# Fitting a nanobody to a glutaredoxin surface

A surface that mixes aromatic and aliphatic side chains with acids and bases poses a double problem. A binder must shield the nonpolar groups from water while leaving the charged ones paired or solvated. The site in this study, formed by helices and loops of a glutaredoxin from Actinomycetes, was of that kind, and the binder was a nanobody of 119 residues.

Target sequence: MSPIFRRTDRRTEKKAPQDRLVTLIGKPGCHLCDDARAVIERVCGELGATWEEKDITQDEELYRKYWEQIPVVLVDGAQHDFWRVAEDRLRRALTD

Starting nanobody: QVQLVESGGGLVQAGGSLRLSCAASGISLRYYDVGWYRQAPGKERELVAGILAGIDSTYYADSVKGRFTISRDNAKNTVYLQMNSLKPEDTAVYYCAAVLHSYRPALYWGQGTQVTVSS

This is the structural model for those sequences.
Amino acid sequence: MSPIFRRTDRRTEKKAPQDRLVTLIGKPGCHLCDDARAVIERVCGELGATWEEKDITQDEELYRKYWEQIPVVLVDGAQHDFWRVAEDRLRRALTD
Amino acid sequence: QVQLVESGGGLVQAGGSLRLSCAASGISLRYYDVGWYRQAPGKERELVAGILAGIDSTYYADSVKGRFTISRDNAKNTVYLQMNSLKPEDTAVYYCAAVLHSYRPALYWGQGTQVTVSS
Repeated sequence: MSPIFRRTDRRTEKKAPQDRLVTLIGKPGCHLCDDARAVIERVCGELGATWEEKDITQDEELYRKYWEQIPVVLVDGAQHDFWRVAEDRLRRALTD
Repeated sequence: QVQLVESGGGLVQAGGSLRLSCAASGISLRYYDVGWYRQAPGKERELVAGILAGIDSTYYADSVKGRFTISRDNAKNTVYLQMNSLKPEDTAVYYCAAVLHSYRPALYWGQGTQVTVSS
């Protein structure tokens, strides 16, 4: 057992950008969702990350959880940003 | 100045009906997603019904499905919650919230209206 990691014994698995998942949660007819999609498409395309989109009108749990904040962006299932997506913040989240 | 004003609450016998109104001034609700929340004493606030702008897609919590109906009247700048087959468990303060998902996002809350359902 190596004590050289006692700063933290727990390790977060480092993921390459191509192993990361970006999820956009939105609704039809949402202009901010269109803007977020454009950013996600560009950043994920550049870095080789996978992305998906979910529609709150098709999922009652997503509706209940996120309707006030859409569009919501998740990175590997954790909330990263809402309403607006900054390209450089998303790029950093995927390359950290 | 933006206001959301809830009305239509009160005391009602179990099995009865109430219709809540959320009337807006200072904004046009046709562009807003609107939700009704409720909060009973000692409980967390919960979303009971919602209606999205444009497509008018609706959401209902499982506890109210089939009994509550949300609707929008853009001409009156008002959103309604029709509450039928009321139960004592529906007793709460009911709030409306309006959200605009535009380049200038906004969230407004009403002050609430009390609904009390007696046995």

All structures and binding outcomes described here were predicted by computation, and none was measured. Residues are numbered sequentially along each chain, without an antibody numbering scheme. Each mutant was made from the working design, meaning the best design up to that point, and was compared with it. Its changes were carried forward only if predicted binding improved.

## Mutant 1

The binder was changed from G to Y at position 50, in CDR2, where glycine had only grazed target Y63. What followed was a large impairment of predicted binding, and the complex could not be modelled with confidence. The space beside the glycine was probably too small for an aromatic ring.

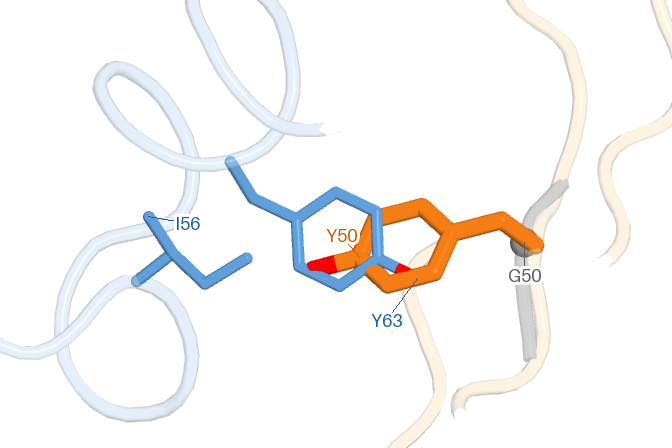
G to Y at position 50, laid onto the earlier pose, with the old residue gray, the new one orange and target I56 and Y63 blue. In every panel, a dashed line is a polar contact in that particular model; the description keeps to bonds found in a majority of the models.

## Mutant 2

This mutant paired Y to D at position 59 with Y to W at position 103. Y59, in CDR2, had rested on target E60, Y63 and R64. Y103, in CDR3, had lain against target L32 and D35, hydrogen bonding to D35 and, through its backbone, to R84.

If tested, the mutant would be expected to fall far behind the working design. No reliable pose emerged. Aspartate may have been repelled by target E60, and tryptophan lacks tyrosine's hydroxyl, but the effects were not separated.

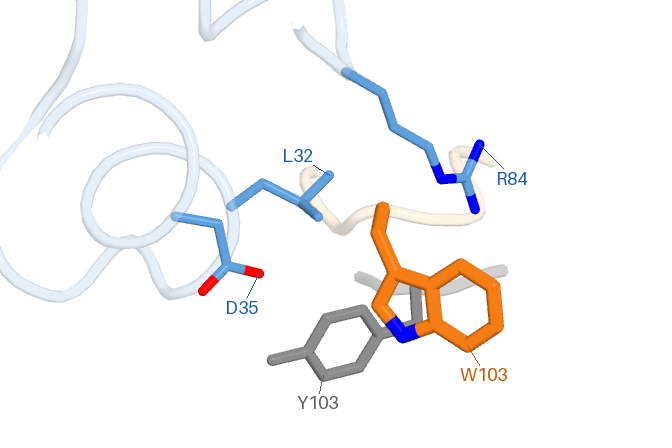
Y to W at position 103, laid onto the earlier pose, with target L32, D35 and R84.

## Mutant 3

CDR2 received L to V at position 52 and Y to L at position 59. The leucine had touched target K27, I56 and Y63, and the tyrosine target E60, Y63 and R64. Carrying both changes, the binder was predicted to bind much worse than the working design, and its placement became uncertain. The smaller side chains together probably covered target Y63 less well.

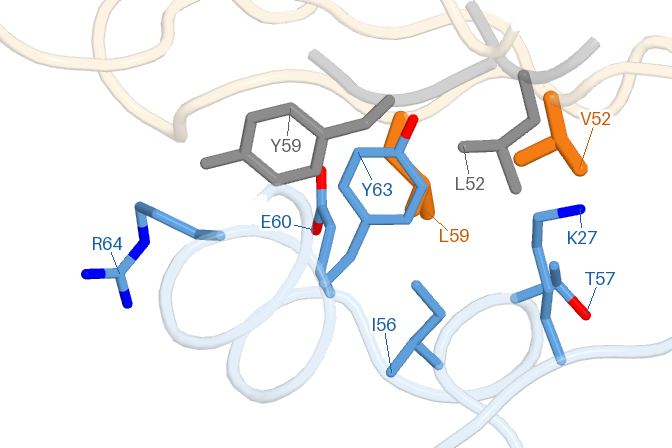
L to V at position 52 and Y to L at position 59, with target K27, I56, T57, E60, Y63 and R64.

## Mutant 4

A to S at position 53, in CDR2, came with H to N at position 101, in CDR3. The alanine had scarcely reached target K27. The histidine had leaned on target I70 and hydrogen bonded to the backbone of W67 and E68.

As a result of the pair, predicted affinity was gained, and this mutant became the working design. S53 remained marginal, N101 only brushed target K27, C30, H31, L32 and I70, and binder A97 came to rest on target W67. The smaller residue at position 101 may have let CDR3 settle differently, although such light contacts offered no clear explanation.

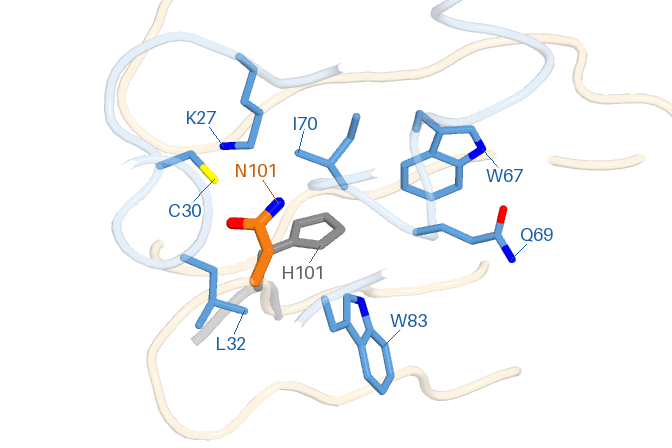
H to N at position 101, with target K27, C30, L32, W67, Q69, I70 and W83.

## Mutant 5

N to H at position 101 reversed one of those changes, replacing the asparagine that had lightly touched target K27, C30, H31, L32 and I70. In the prediction, the reversal seemed unfavorable to binding. Histidine lay against target I70 and hydrogen bonded to the backbone of W67 and I70, so better-looking contacts did not ensure a better outcome. Because binder S53 stayed in place, this comparison isolated a preference for asparagine.

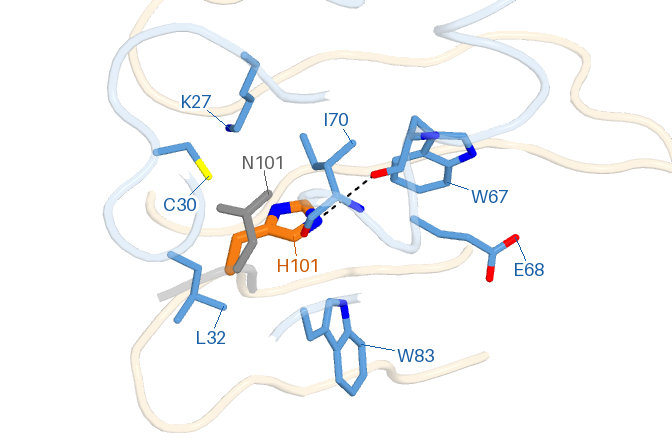
N to H at position 101, with target K27, C30, L32, W67, E68, I70 and W83.

## Mutant 6

The binder was changed by D to A at position 33, in CDR1, and I to V at position 51, in CDR2. The aspartate had formed a salt bridge with target K27 and touched W67, while the isoleucine had hardly met target Y63. Severe impairment of predicted binding followed, with no dependable model of the complex. Loss of the salt bridge was a plausible cause, though this pair alone could not establish it.

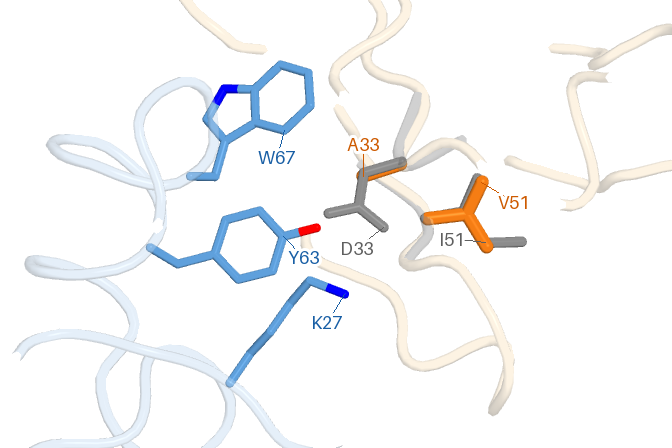
D to A at position 33 and I to V at position 51, laid onto the earlier pose, with target K27, Y63 and W67.

## Mutant 7

P to L at position 105 replaced a CDR3 proline that had nestled against target L32, W83 and R84. In a test, this mutant would be expected to trail the working design by a wide margin. It could not be placed confidently on the target. Proline offers a compact nonpolar ring and restrains the backbone, and the longer, more flexible leucine may have upset both fit and loop shape.

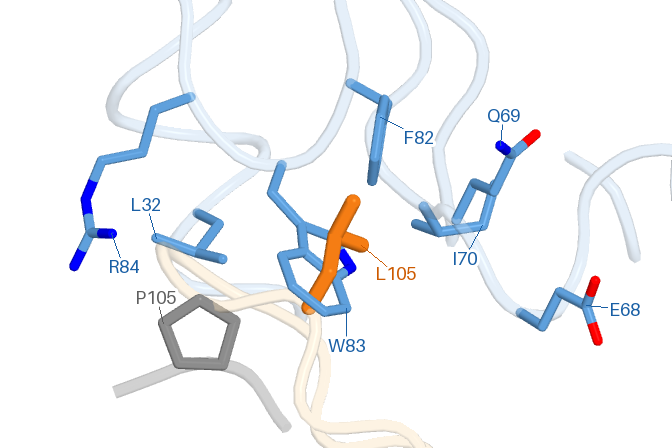
P to L at position 105, laid onto the earlier pose, with target residues including L32, W83 and R84.

## Mutant 8

V to Y at position 99 altered a CDR3 residue that had sat against target W67 and E68. With tyrosine there, the binder was predicted to bind far worse than the working design. No convincing pose was found, which suggested that a space suited to valine could not take the large ring.

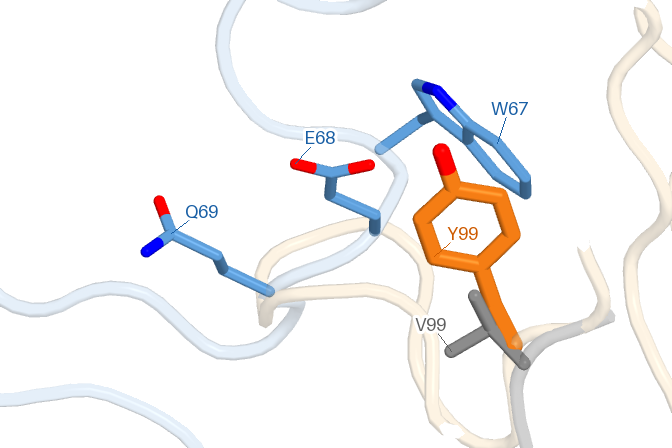
V to Y at position 99, laid onto the earlier pose, with target W67, E68 and Q69.

## Mutant 9

S to A at position 53 was combined with N to R at position 101. Both old residues had grazed target K27, and the asparagine also target C30, H31, L32 and I70. As a result, much predicted affinity was lost, and the binding mode was left unresolved. Since the starting design had accommodated alanine, the likelier cause was arginine, a long cation introduced near target K27.

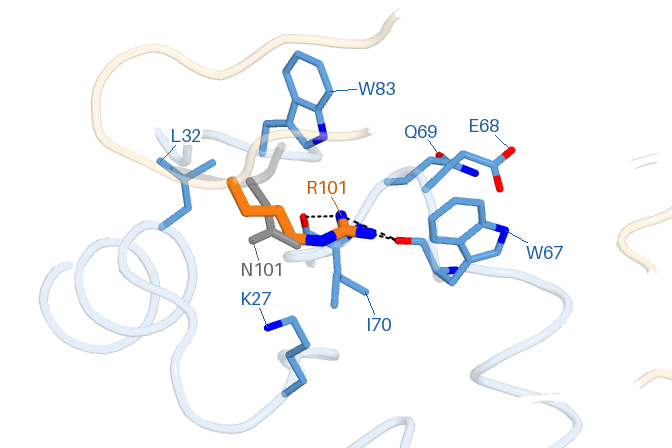
N to R at position 101, with target K27, L32, W67, E68, Q69, I70 and W83.

## Mutant 10

D to S at position 33 replaced the aspartate that had paired with target K27 and touched W67. Placed in the working design, it appeared strongly unfavorable to modelled binding and gave no trustworthy pose. This single change showed that position 33 mattered on its own. A short, neutral hydroxyl apparently could not stand in for a carboxylate facing lysine.

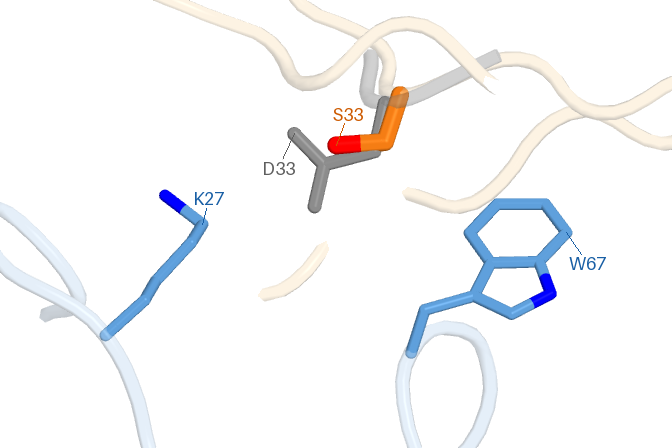
D to S at position 33, with target K27 and W67.

## Mutant 11

The binder was changed from Y to N at position 103, which in the working design had hydrogen bonded through its backbone to target R84. Predicted binding was greatly impaired. Asparagine kept that bond, so the contacts did not explain the loss. The ring, which had met target L32 and D35 in the starting model, may still have contributed.

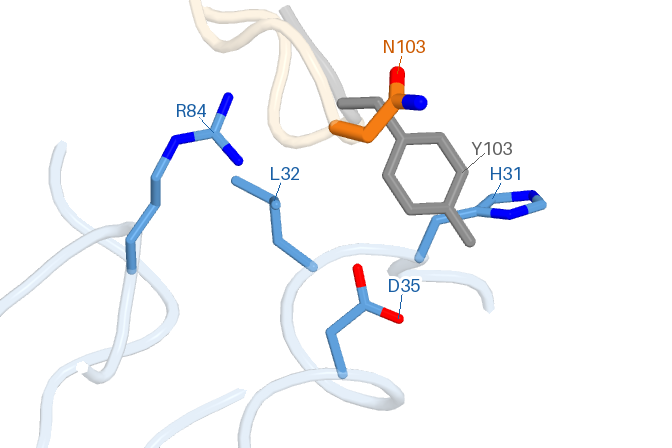
Y to N at position 103, with target H31, L32, D35 and R84.

## Mutant 12

L to M at position 107 exchanged a CDR3 leucine that had rested on target W83. If tested, the mutant would be expected to finish far behind the working design. Its position on the target was uncertain. Both side chains are nonpolar and similar in size, so leucine's branched shape may have been what counted.

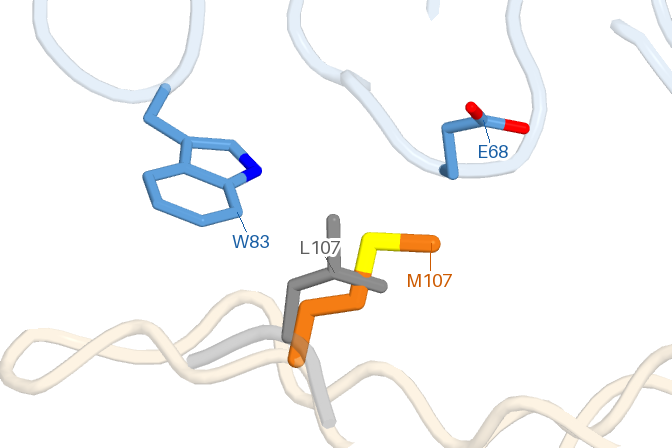
L to M at position 107, with target E68 and W83.

## Mutant 13

R to P at position 104 replaced a CDR3 arginine that had just reached target R84. Carrying proline, the binder was predicted to bind better, and it became the working design.

Proline itself hardly touched target R84, but its neighbors shifted. Binder N101 met target C30, while binder Y103 gave up its backbone bond to target R84, settled on L32 and hydrogen bonded to D35. Proline may have stiffened the loop in a useful shape, relieved repulsion between the arginines, or both.

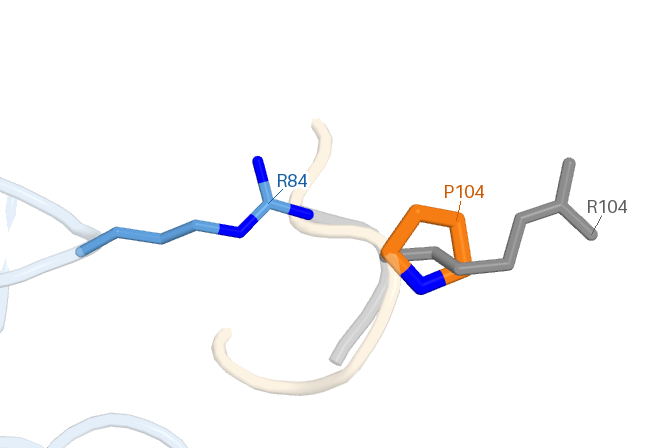
R to P at position 104, with target R84.

## Mutant 14

L to P at position 52 accompanied V to A at position 99. The leucine had lain against target K27 and Y63, and the valine against target W67 and E68. In consequence, predicted affinity fell steeply.

Both new residues kept the same partners. Binder I55 and L107 gained contact with target T57 and E68, respectively, and binder P105 parted from target R84. These shifts did not readily explain so large a loss. The smaller side chains may have fitted less snugly, or proline may have strained CDR2.

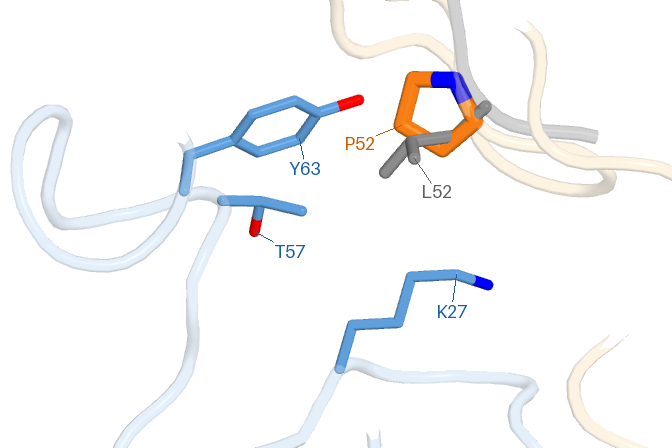
L to P at position 52, with target K27, T57 and Y63.

## Mutant 15

The change was N to D at position 101. By this stage the asparagine touched target C30 and I70, hydrogen bonded to K27 and the backbone of I70, and shared a backbone-to-backbone bond with L32. Aspartate seemed highly unfavorable to predicted binding.

It lay against target C30 and L32 without those hydrogen bonds, and binder P105 lost contact with target R84. Despite the nearby lysine, the position apparently called for a neutral amide, which can donate a hydrogen bond as a carboxylate cannot.

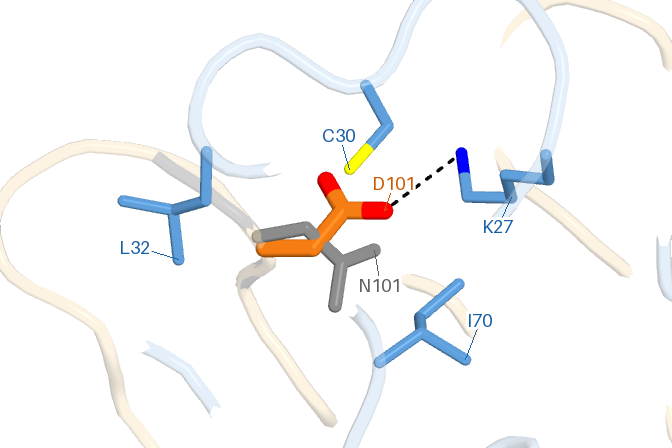
N to D at position 101, with target K27, C30, L32 and I70.

## Mutant 16

The binder was changed by G to D at position 50 and Y to W at position 59. The glycine had skimmed target Y63, and the tyrosine had covered target E60, Y63 and R64. A large drop in predicted binding followed, with no credible pose. Burial of a charge or crowding by the larger ring could each have been responsible.

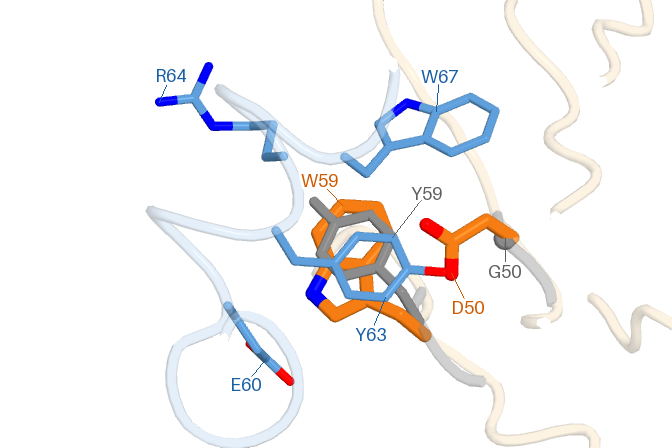
G to D at position 50 and Y to W at position 59, laid onto the earlier pose, with target E60, Y63, R64 and W67.

## Mutant 17

CDR3 received V to R at position 99 and P to D at position 105. The valine had adjoined target W67 and E68, and the proline target L32, W83 and R84. Put to a test, the pair would be expected to come out far behind the working design. The complex was not reliably modelled. Although each new charge had a possible partner nearby, pairing probably could not repay the lost nonpolar contact with the target's tryptophans.

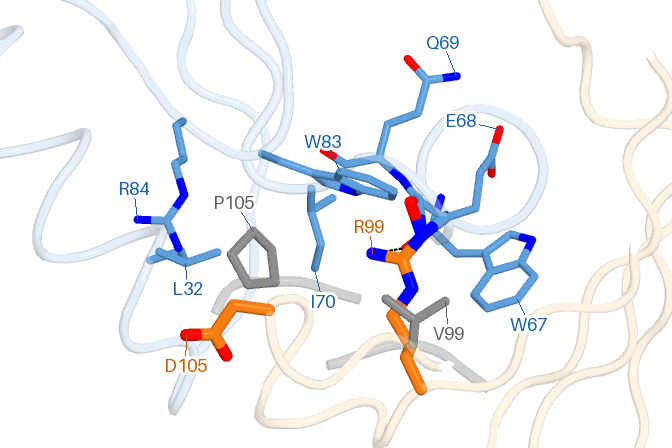
V to R at position 99 and P to D at position 105, with target residues including L32, W67, E68, W83 and R84.

## Mutant 18

G to V at position 50 was joined by A to L at position 97, in CDR3. The glycine had been in glancing contact with target Y63, and the alanine had rested on target W67. With both changes, the binder was predicted to bind better than the working design, which it replaced.

V50 lay against target Y63 and W67, and L97 against W67 and E68. Binder L47 traded target Y63 for R64, binder I55 and S57 reached target P28 and T57, respectively, and binder P105 left target R84. Moderately larger aliphatic groups probably filled spare room around target W67, though neither change could be credited alone.

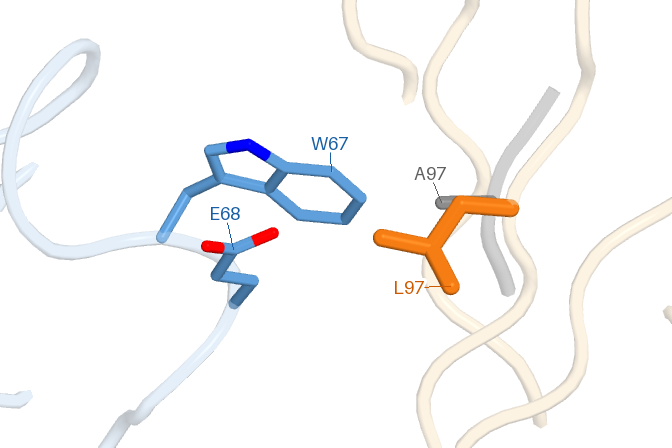
A to L at position 97, with target W67 and E68.

## Mutant 19

V to F at position 50 was paired with Y to W at position 103. The valine had touched target Y63 and W67. The tyrosine had touched target L32, D35 and R84, with a hydrogen bond to D35. As a result of these changes, a great deal of predicted affinity was lost.

The binder adopted a different pose, with F50 against target L32, W83 and R84, and W103 just reaching target Q79. One or both larger rings probably did not fit the original arrangement.

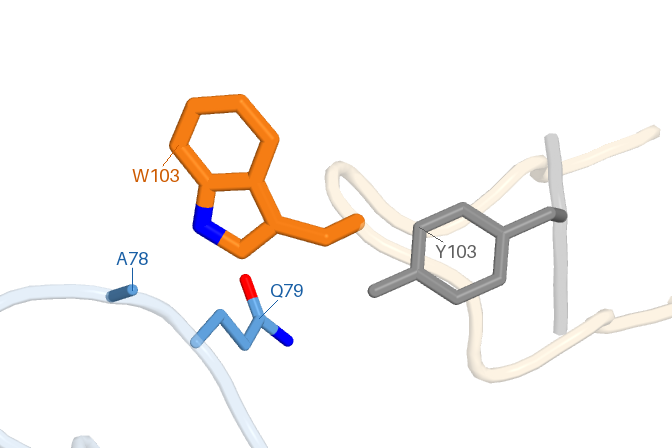
Y to W at position 103, with the old binder laid onto the new pose beside target A78 and Q79.

## The resulting design

The best design was mutant 18, which was predicted to bind far better than the starting nanobody, with a confidently modelled interface. It carried G to V at position 50, A to S at position 53, A to L at position 97, H to N at position 101 and R to P at position 104.

Final sequence: QVQLVESGGGLVQAGGSLRLSCAASGISLRYYDVGWYRQAPGKERELVAVILSGIDSTYYADSVKGRFTISRDNAKNTVYLQMNSLKPEDTAVYYCLAVLNSYPPALYWGQGTQVTVSS

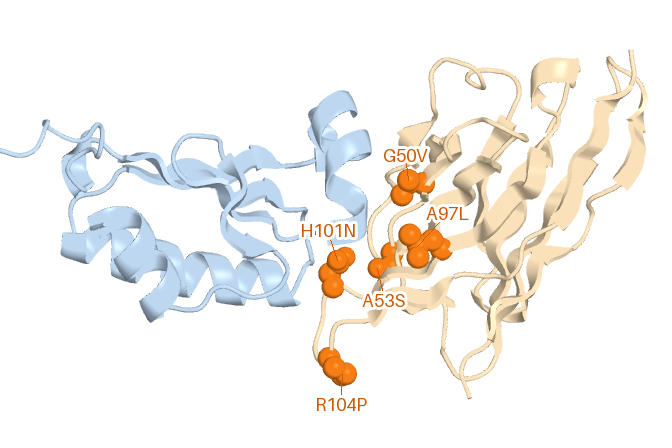
The final complex, with the target pale blue, the binder pale orange and the side chains that differ from the start as orange spheres.

## What this target asks of a binder

The predictions favored a close-fitting cover over target Y63 and W67, built from aliphatic residues at binder positions 50, 52, 97 and 99 and tyrosine at 59. Several of these were varied only in pairs, leaving their individual shares uncertain. Framework residues also took part but were never varied: binder Y37 and L47 met target W67, and binder K65 formed a salt bridge with target E60.

Around target K27, the models favored aspartate at binder position 33 for a salt bridge and asparagine at 101 for hydrogen bonding. Toward target L32, D35 and W83, they favored tyrosine at binder position 103, prolines at 104 and 105, and leucine at 107.

The predictions argued against aromatic bulk at binder positions 50 and 99, removing the acid at 33, placing histidine or a charge at 101, and replacing Y59, Y103, P105 or L107. Overall, they favored modest nonpolar filling around target W67 and a CDR3 that was probably more rigid, with the salt bridge to target K27 preserved.